The target is a bacterial acyl dehydratase.

Target sequence: MSGLYLEDLTVGRRFVSAEHQLDVEQIKAFAGRFDPQPFHLDEAAAAASLFGGLAASGWHTAAITMRLLVEGGLPLAGGIVGAGGEIAWPQPTRPDDVLTVETEVLEVRPSRSRPERGLVTVRIVTRNQRGEELQVATMKAVALRRPPD

Starting minibinder sequence: DQELREEVEALERFAFRLMEEVRRQLRELEKAGDEDNREAIRALEGMARQLRKLIRGLSQNGGDISEEDVEEAKEKLMQIAARFMRIAREERRQ

The predicted pose of the binder on its target:
């Protein structure tokens, strides 16, 4: 699969992913394995909680985001190898949300010690079908230089 | 080659700007809460989906994209923009 190299990335360039359709069964399956809090597992408990209704774990939103980045939201040659970042969840992720991811290149920094690569800093925003921001992240990722011919 | 790549990036920028306008109009219609806006909301959601698909095609095929593909993408983008402008004009009259 072809993708973008360090030389192809400019500050301000943006990308967008395909869609991920969420549902109740996915929410409960993820939560049962990785974040088994009552407001992610049971509608009645969730209605009585700070969420006011069933919500996906924030970590579930992050996992879906990563899948969408791999599948086109950040089309780096050689794949996405993260080097750190920050995540916020401004709004709950709900059943029947359709998630999409936008990325924006914030910084491109060639490596002085490793000439075959550099770091790219990207803003990553996950939205539902109504444009509500479900996750806002900044991530540093490795970007490869184009191989010599 | 370089010239084509620059054209692709310009189309991407325009498509993202249009998508931002579509999202802004969606927020305005959702905020109003008027049931009569359901058809317009569905149309705008469809346009956003079409724009994302167009952008992904440009980004994923950037190295293999032909001048013919770029012209086709340009035509599709202009059609979406015209449709959006019609919806936006009707909303301003109300």
């Amino acid at each position: 699969m072809s993708g973008l190299y360090l030389e192809d990335l400019t500050v301000g360039r943006r990308f967008v992913s395909a869609e991920h359709q969420l549902d109740v069964e996915q929410i409960k399956a993820f939560a049962g394995r990785f974040d088994p809090q009552p407001f992610h597992l049971d509608e009645a408990a969730a209605a009585a909680s700070l969420f006011g209704g069933l919500a996906a774990s924030g970590w579930h939103t992050a996992a879906i985001t990563m899948r969408l980045l791999v599948e086109g939201g950040l089309p780096l040659a050689g794949g996405i190898v993260g080097a750190g970042g920050e995540i916020a969840w401004p709004q709950p992720t709900r059943p029947d949300d359709v998630l999409t991811v936008e990325t924006e290149v914030l910084e491109v920094r060639p490596s002085r010690s490793r000439p075959e690569r550099g770091l790219v800093t990207v803003r990553i925003v996950t939205r539902n079908q109504r444009g509500e921001e479900l996750q806002v992240a900044t991530m540093k990722a490795v970007a490869l230089r184009r191989p010599p011919d | 080659d370089q010239e084509l790549r620059e054209e692709v990036e310009a189309l991407e920028r325009f498509a993202f700007r249009l998508m931002e306008e579509v999202r802004r109009q969606l927020r305005e219609l959702e905020k109003a809460g008027d049931e009569d806006n359901r058809e317009a909301i569905r149309a705008l959601e469809g346009m956003a989906r079409q724009l994302r698909k167009l952008i992904r095609g440009l980004s994923q095929n950037g190295g293999d994209i032909s001048e013919e593909d770029v012209e086709e993408a340009k035509e599709k983008l202009m059609q979406i923009a015209a449709r959006f402008m019609r919806i936006a004009r009707e909303e301003r009259r109300q």

All structures and changes in binding described here are computed, and none has been confirmed by measurement.

The first mutant, E20M+E45D, is predicted to associate far less readily than the starting design, which remains the running best. Binder E20, in helix 1, forms a salt bridge with target R14 that methionine cannot make, while E45, in helix 2, only grazes target Q129. The lost charge pair is the likelier cause, but the mutant cannot be placed reliably on the target and neither substitution is tested alone.

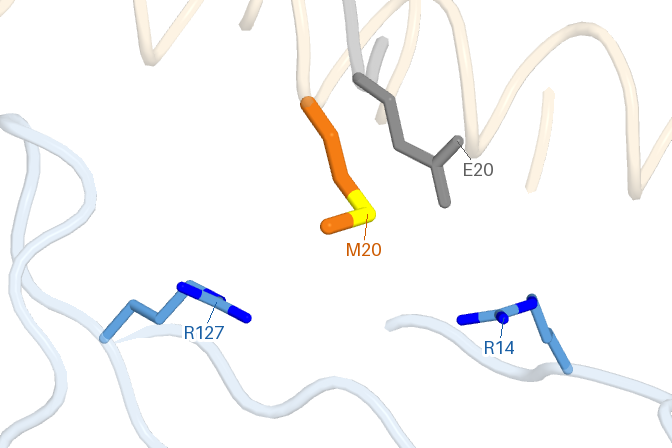
E20M beside target R14 and R127, with the old side chain in gray, the new one in orange and target residues in blue. In every panel, a dashed line is a polar contact in that particular model; the text goes by what most predictions agree on, which may be fewer bonds.

For A15G+M47I, the computed verdict is an improved binder, and both substitutions are carried forward. Neither position 15 in helix 1 nor position 47 in helix 2 touches the target consistently, before or after. The contacts do not explain the gain, although a shift in how the helices fit together is possible.

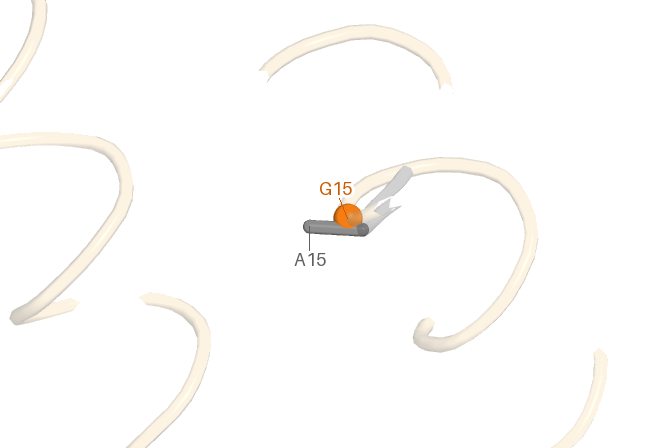
The A15G site, with no target residue close enough to be drawn.

The predicted outcome of F16W+E45R for target engagement is a loss. Binder F16, in helix 1, lies against target R14, F15, V16 and E102, and tryptophan keeps all four partners. Binder R45 settles against target Q129 and binder R56 reaches target G72, but binder E9 loses its salt bridge with target R13. The larger ring may fit less comfortably, though its effect cannot be separated from the charge reversal at 45.

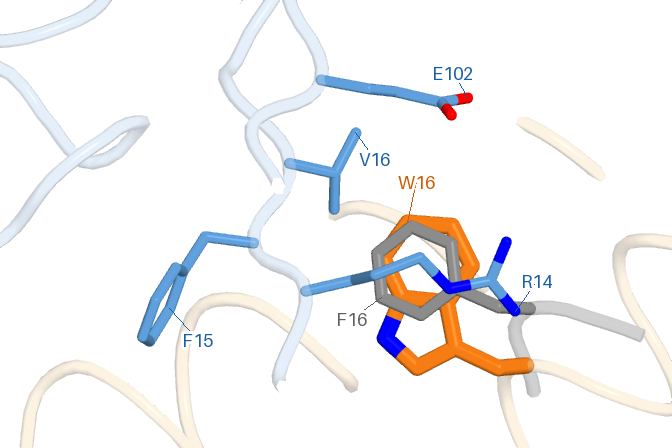
F16W among target R14, F15, V16 and E102.

Modelled with the target, R23P+R56T appears a much weaker binder. Proline removes the salt bridge from binder R23 to target E102 and probably distorts helix 1. In helix 2, binder R56 stretches across target V16, S17 and A18 and hydrogen-bonds to the S17 backbone, whereas the short threonine offers only a hydrogen bond to the V16 backbone. Either change could be costly.

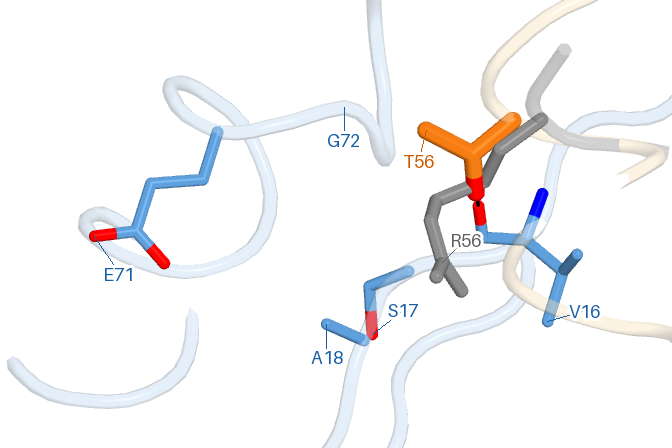
R56T near target V16, S17, A18, E71 and G72.

F16L+R56F is expected to associate much less readily than the running best. It replaces two well-connected binder residues, removing the aromatic ring at 16 and the side-chain hydrogen bond donors at 56. No dependable bound arrangement emerges, so what the new side chains would touch is unknown.

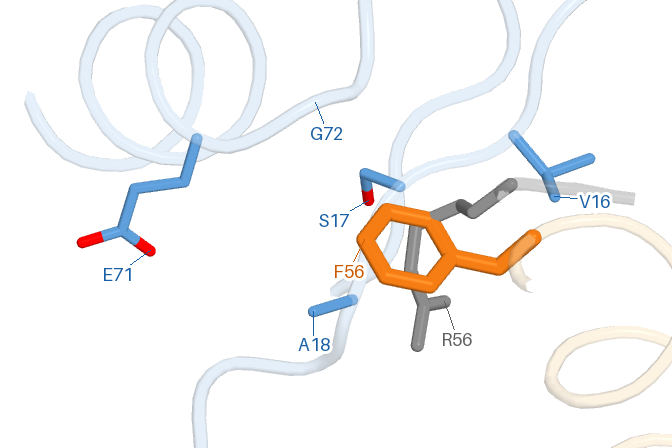
R56F with target V16, S17, A18, E71 and G72.

R49L+R56T yields a severely impaired binder in the prediction. Binder R49, in helix 2, rests against target E19 and pairs with its charge, but leucine scarcely reaches it. Binder T56 again makes only the hydrogen bond to the target V16 backbone. Both substitutions trade a long arginine for a shorter, neutral residue, which probably loosens the hold of helix 2.

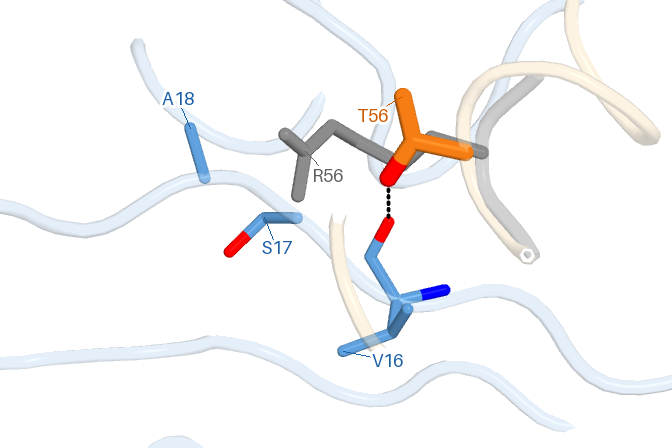
R56T alongside target V16, S17 and A18.

With R27K+D34S, predicted engagement is essentially unchanged, and the running best is retained. Lysine gives up the faint contact between binder R27, in helix 1, and target R130. Loop position 34 has no lasting target contact with either side chain. Both sites seem peripheral enough to tolerate these changes.

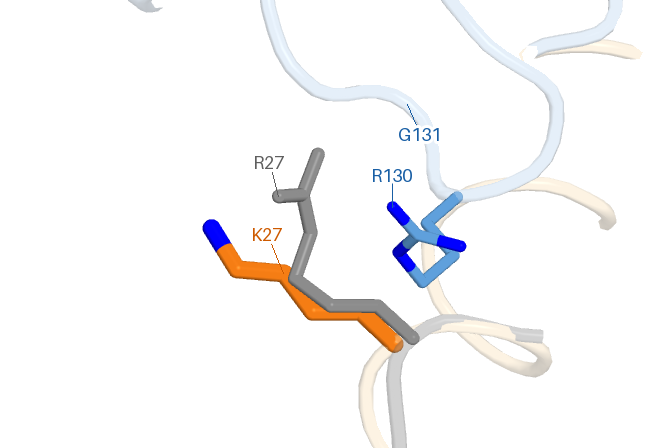
R27K near target R130 and G131.

The modelled E12Q+R24E mutant seems to bind more weakly. Binder E12, in helix 1, forms a salt bridge with target R13, which the similarly sized but neutral glutamine only brushes. Position 24 stays out of contact. Binder E9 also lets go of target R13, and binder S59 of target F15, and new contacts around target Q129 to G131 evidently do not compensate. The charge at 12 probably matters, although R24E may contribute.

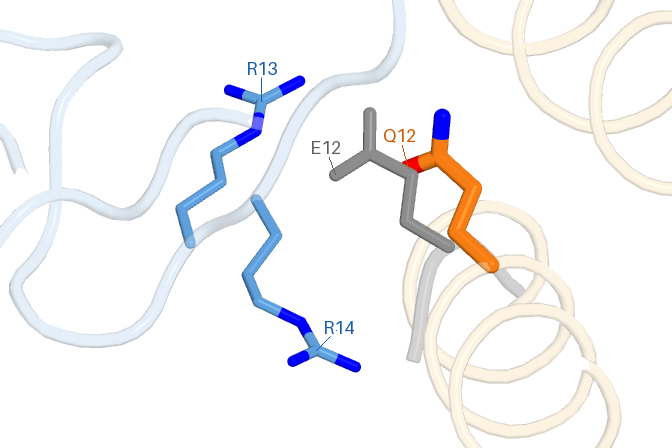
E12Q beside target R13 and R14.

I55M+R56L is predicted to associate less readily than the running best. Binder I55, in helix 2, sits against target V16, and the more flexible methionine largely loses this contact. Binder L56 covers target V16, S17, A18 and G72 but cannot hydrogen-bond to the S17 backbone, and binder S59 separates from target F15. Nonpolar coverage may therefore replace only part of what the arginine supplies.

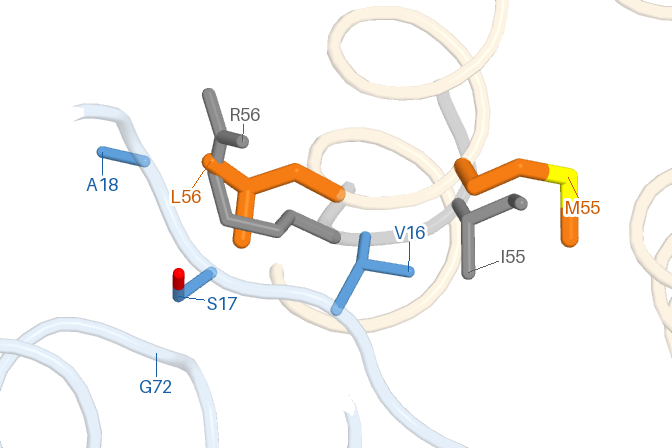
I55M and R56L with target V16, S17, A18 and G72.

The computed verdict on V8A+R52K is an impaired binder. Alanine removes a marginal contact between binder V8, in helix 1, and target R13. In helix 2, binder K52 keeps the arginine's contacts with target V16 and T100 and adds a hydrogen bond to T100, but the salt bridge with target E19 disappears. This suggests that arginine's reach and broad charged tip matter as well as its charge.

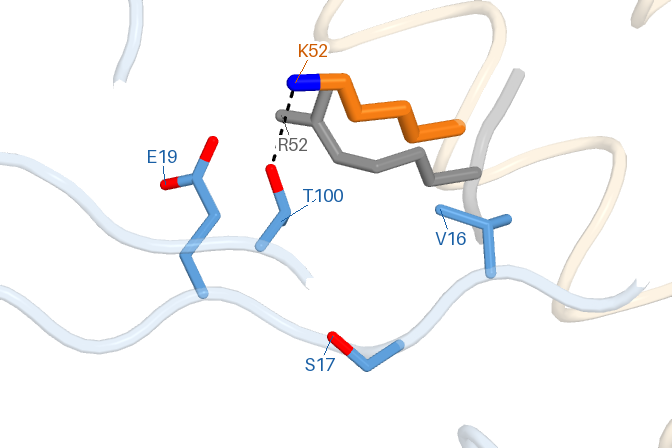
R52K among target V16, S17, E19 and T100.

F16M alone brings a large predicted loss of engagement. Methionine still meets target R14, V16 and E102 but no longer touches target F15. Binder E9 also parts from target R13, while binder E45 moves against target Q129. This single substitution shows the importance of binder F16, whose flat, rigid ring probably fits the target's strand surface better than a flexible chain does.

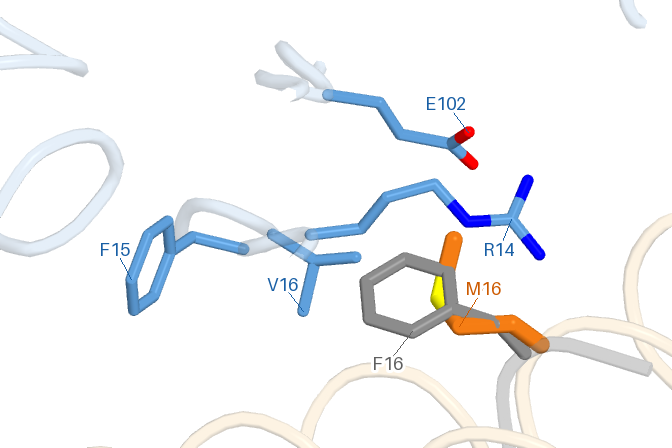
F16M with target R14, F15, V16 and E102.

In the modelled complex, E9L appears a stronger binder, and it becomes the running best. Binder E9, in helix 1, has a hydrogen bond to target T10 and a salt bridge with target R13. Leucine gives up both but stays against R13. It may suit the nonpolar stem of that arginine while binder E12 pairs with the charge, and it avoids placing an acid near target D8. Not every salt bridge, it seems, is worth keeping.

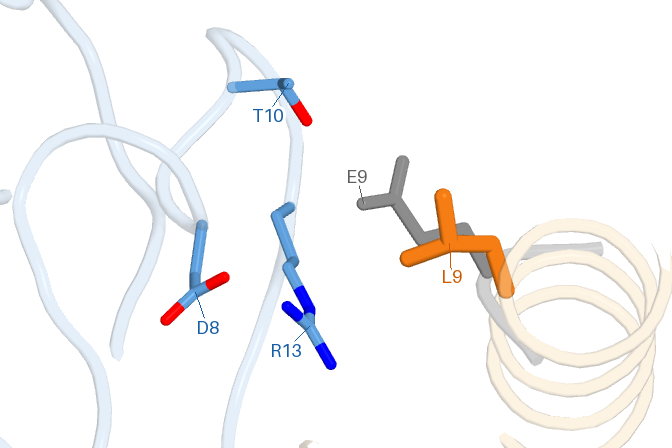
E9L near target D8, T10 and R13.

E75Q is expected to associate about as readily as the running best and is not carried forward. Binder position 75 lies in helix 3 and makes no persistent target contact with either residue, so its charge apparently matters little.

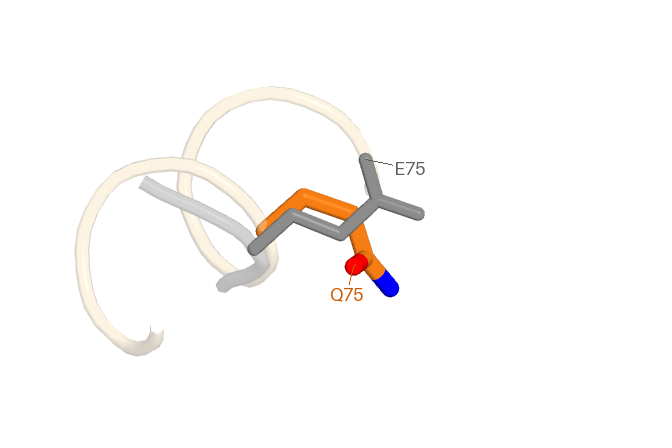
The E75Q site, with no target residue within drawing range.

F16M+R27Q gives an impaired binder by computation. Binder M16 again lacks the contact with target F15. Binder Q27 gains a hydrogen bond to the backbone of target G131, which binder R23 now also touches, but these additions at the edge apparently cannot make up for the missing ring.

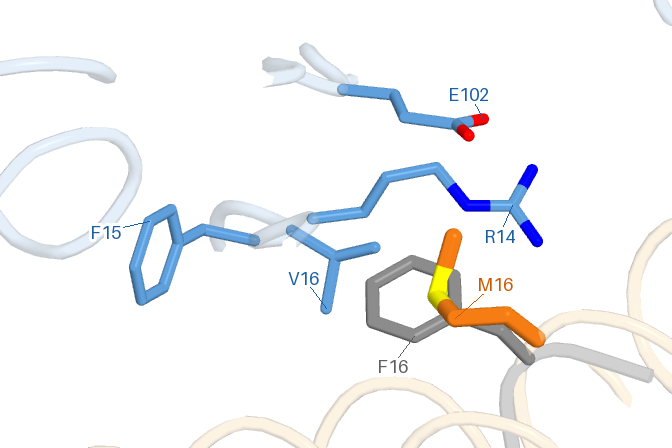
F16M against target R14, F15, V16 and E102.

The predicted outcome of R23M+G63F is better engagement, and both substitutions enter the running best. Binder M23 forfeits the salt bridge with target E102 and only skims target Q129, but it also removes a positive charge from beside target R127. In the loop after helix 2, binder F63 lies against target D8 and R13, where glycine made no steady contact. Hydrogen bonds also appear from binder N61 to the target G3 backbone and from the binder G62 backbone to target R13. Reduced repulsion and a newly anchored loop are both plausible causes, and this mutant does not distinguish them.

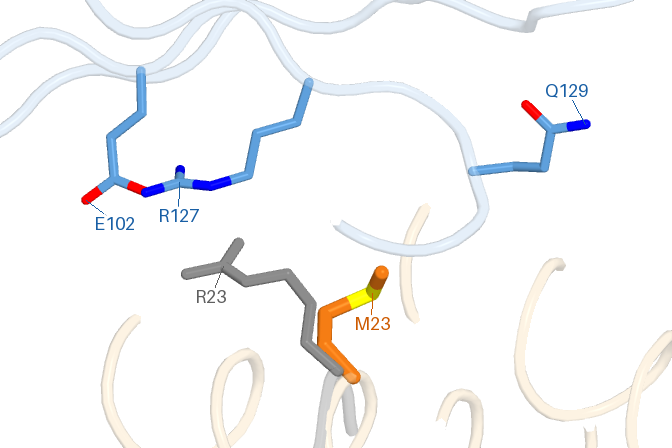
R23M near target E102, R127 and Q129.

Modelled on the target, R56S+F63V seems a far weaker binder. Binder S56 loses the hydrogen bond to target S17 and hardly reaches target V16 and G72. Binder V63 only grazes target D8 and R146, and the hydrogen bonds from binder N61 and G62 vanish, although binder Q60 gains a contact with target P75. Both side chains are probably too small to span the gaps their predecessors filled.

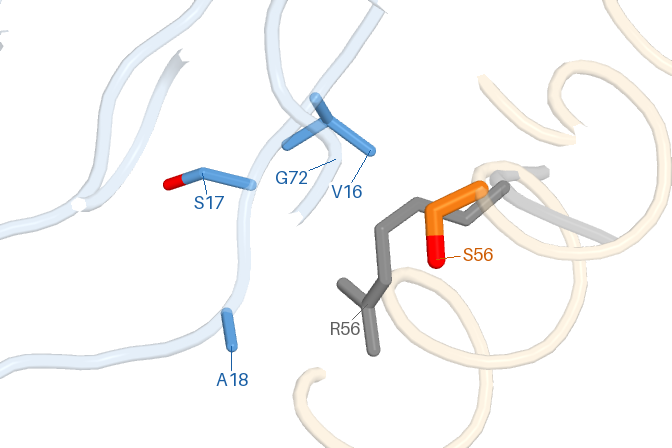
R56S with target V16, S17, A18 and G72.

The best design overall carries E9L+A15G+R23M+M47I+G63F. It is predicted to bind far better than the starting design, with a confidently modelled interface.

Final sequence: DQELREEVLALERFGFRLMEEVMRQLRELEKAGDEDNREAIRALEGIARQLRKLIRGLSQNGFDISEEDVEEAKEKLMQIAARFMRIAREERRQ

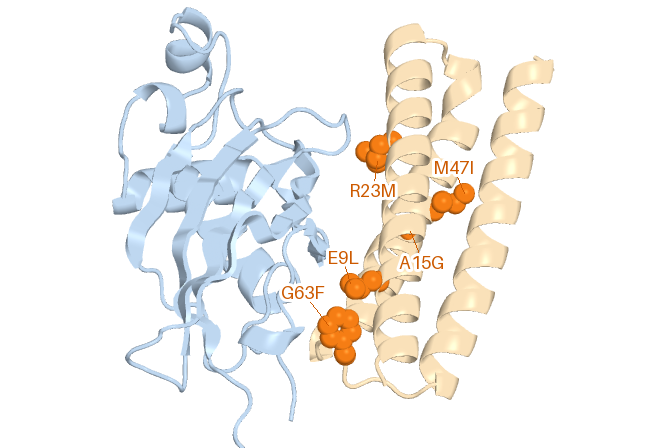
The whole final complex, with the target in pale blue, the binder in pale orange and the side chains that differ from the start as orange spheres.

The predictions favor a binder that covers the target strand from R13 to V16 and the loop that follows it. At the centre they favor phenylalanine at binder position 16, with I55 and M19 against target V16. Around this they favor binder E12 and E20 opposite target R13 and R14, binder R49 and R52 opposite target E19, and binder R56 along the backbone at target S17. Near target R13, leucine is preferred to glutamate at binder position 9, and a bulky F63 is favored together with a neutral M23 near target R127.

The predictions disfavor methionine at 16 most directly. Evidence from paired substitutions also argues against leucine or tryptophan there, against removing the acids at 12 and 20, against replacing the arginines at 49, 52 and 56, and against proline at 23 within helix 1.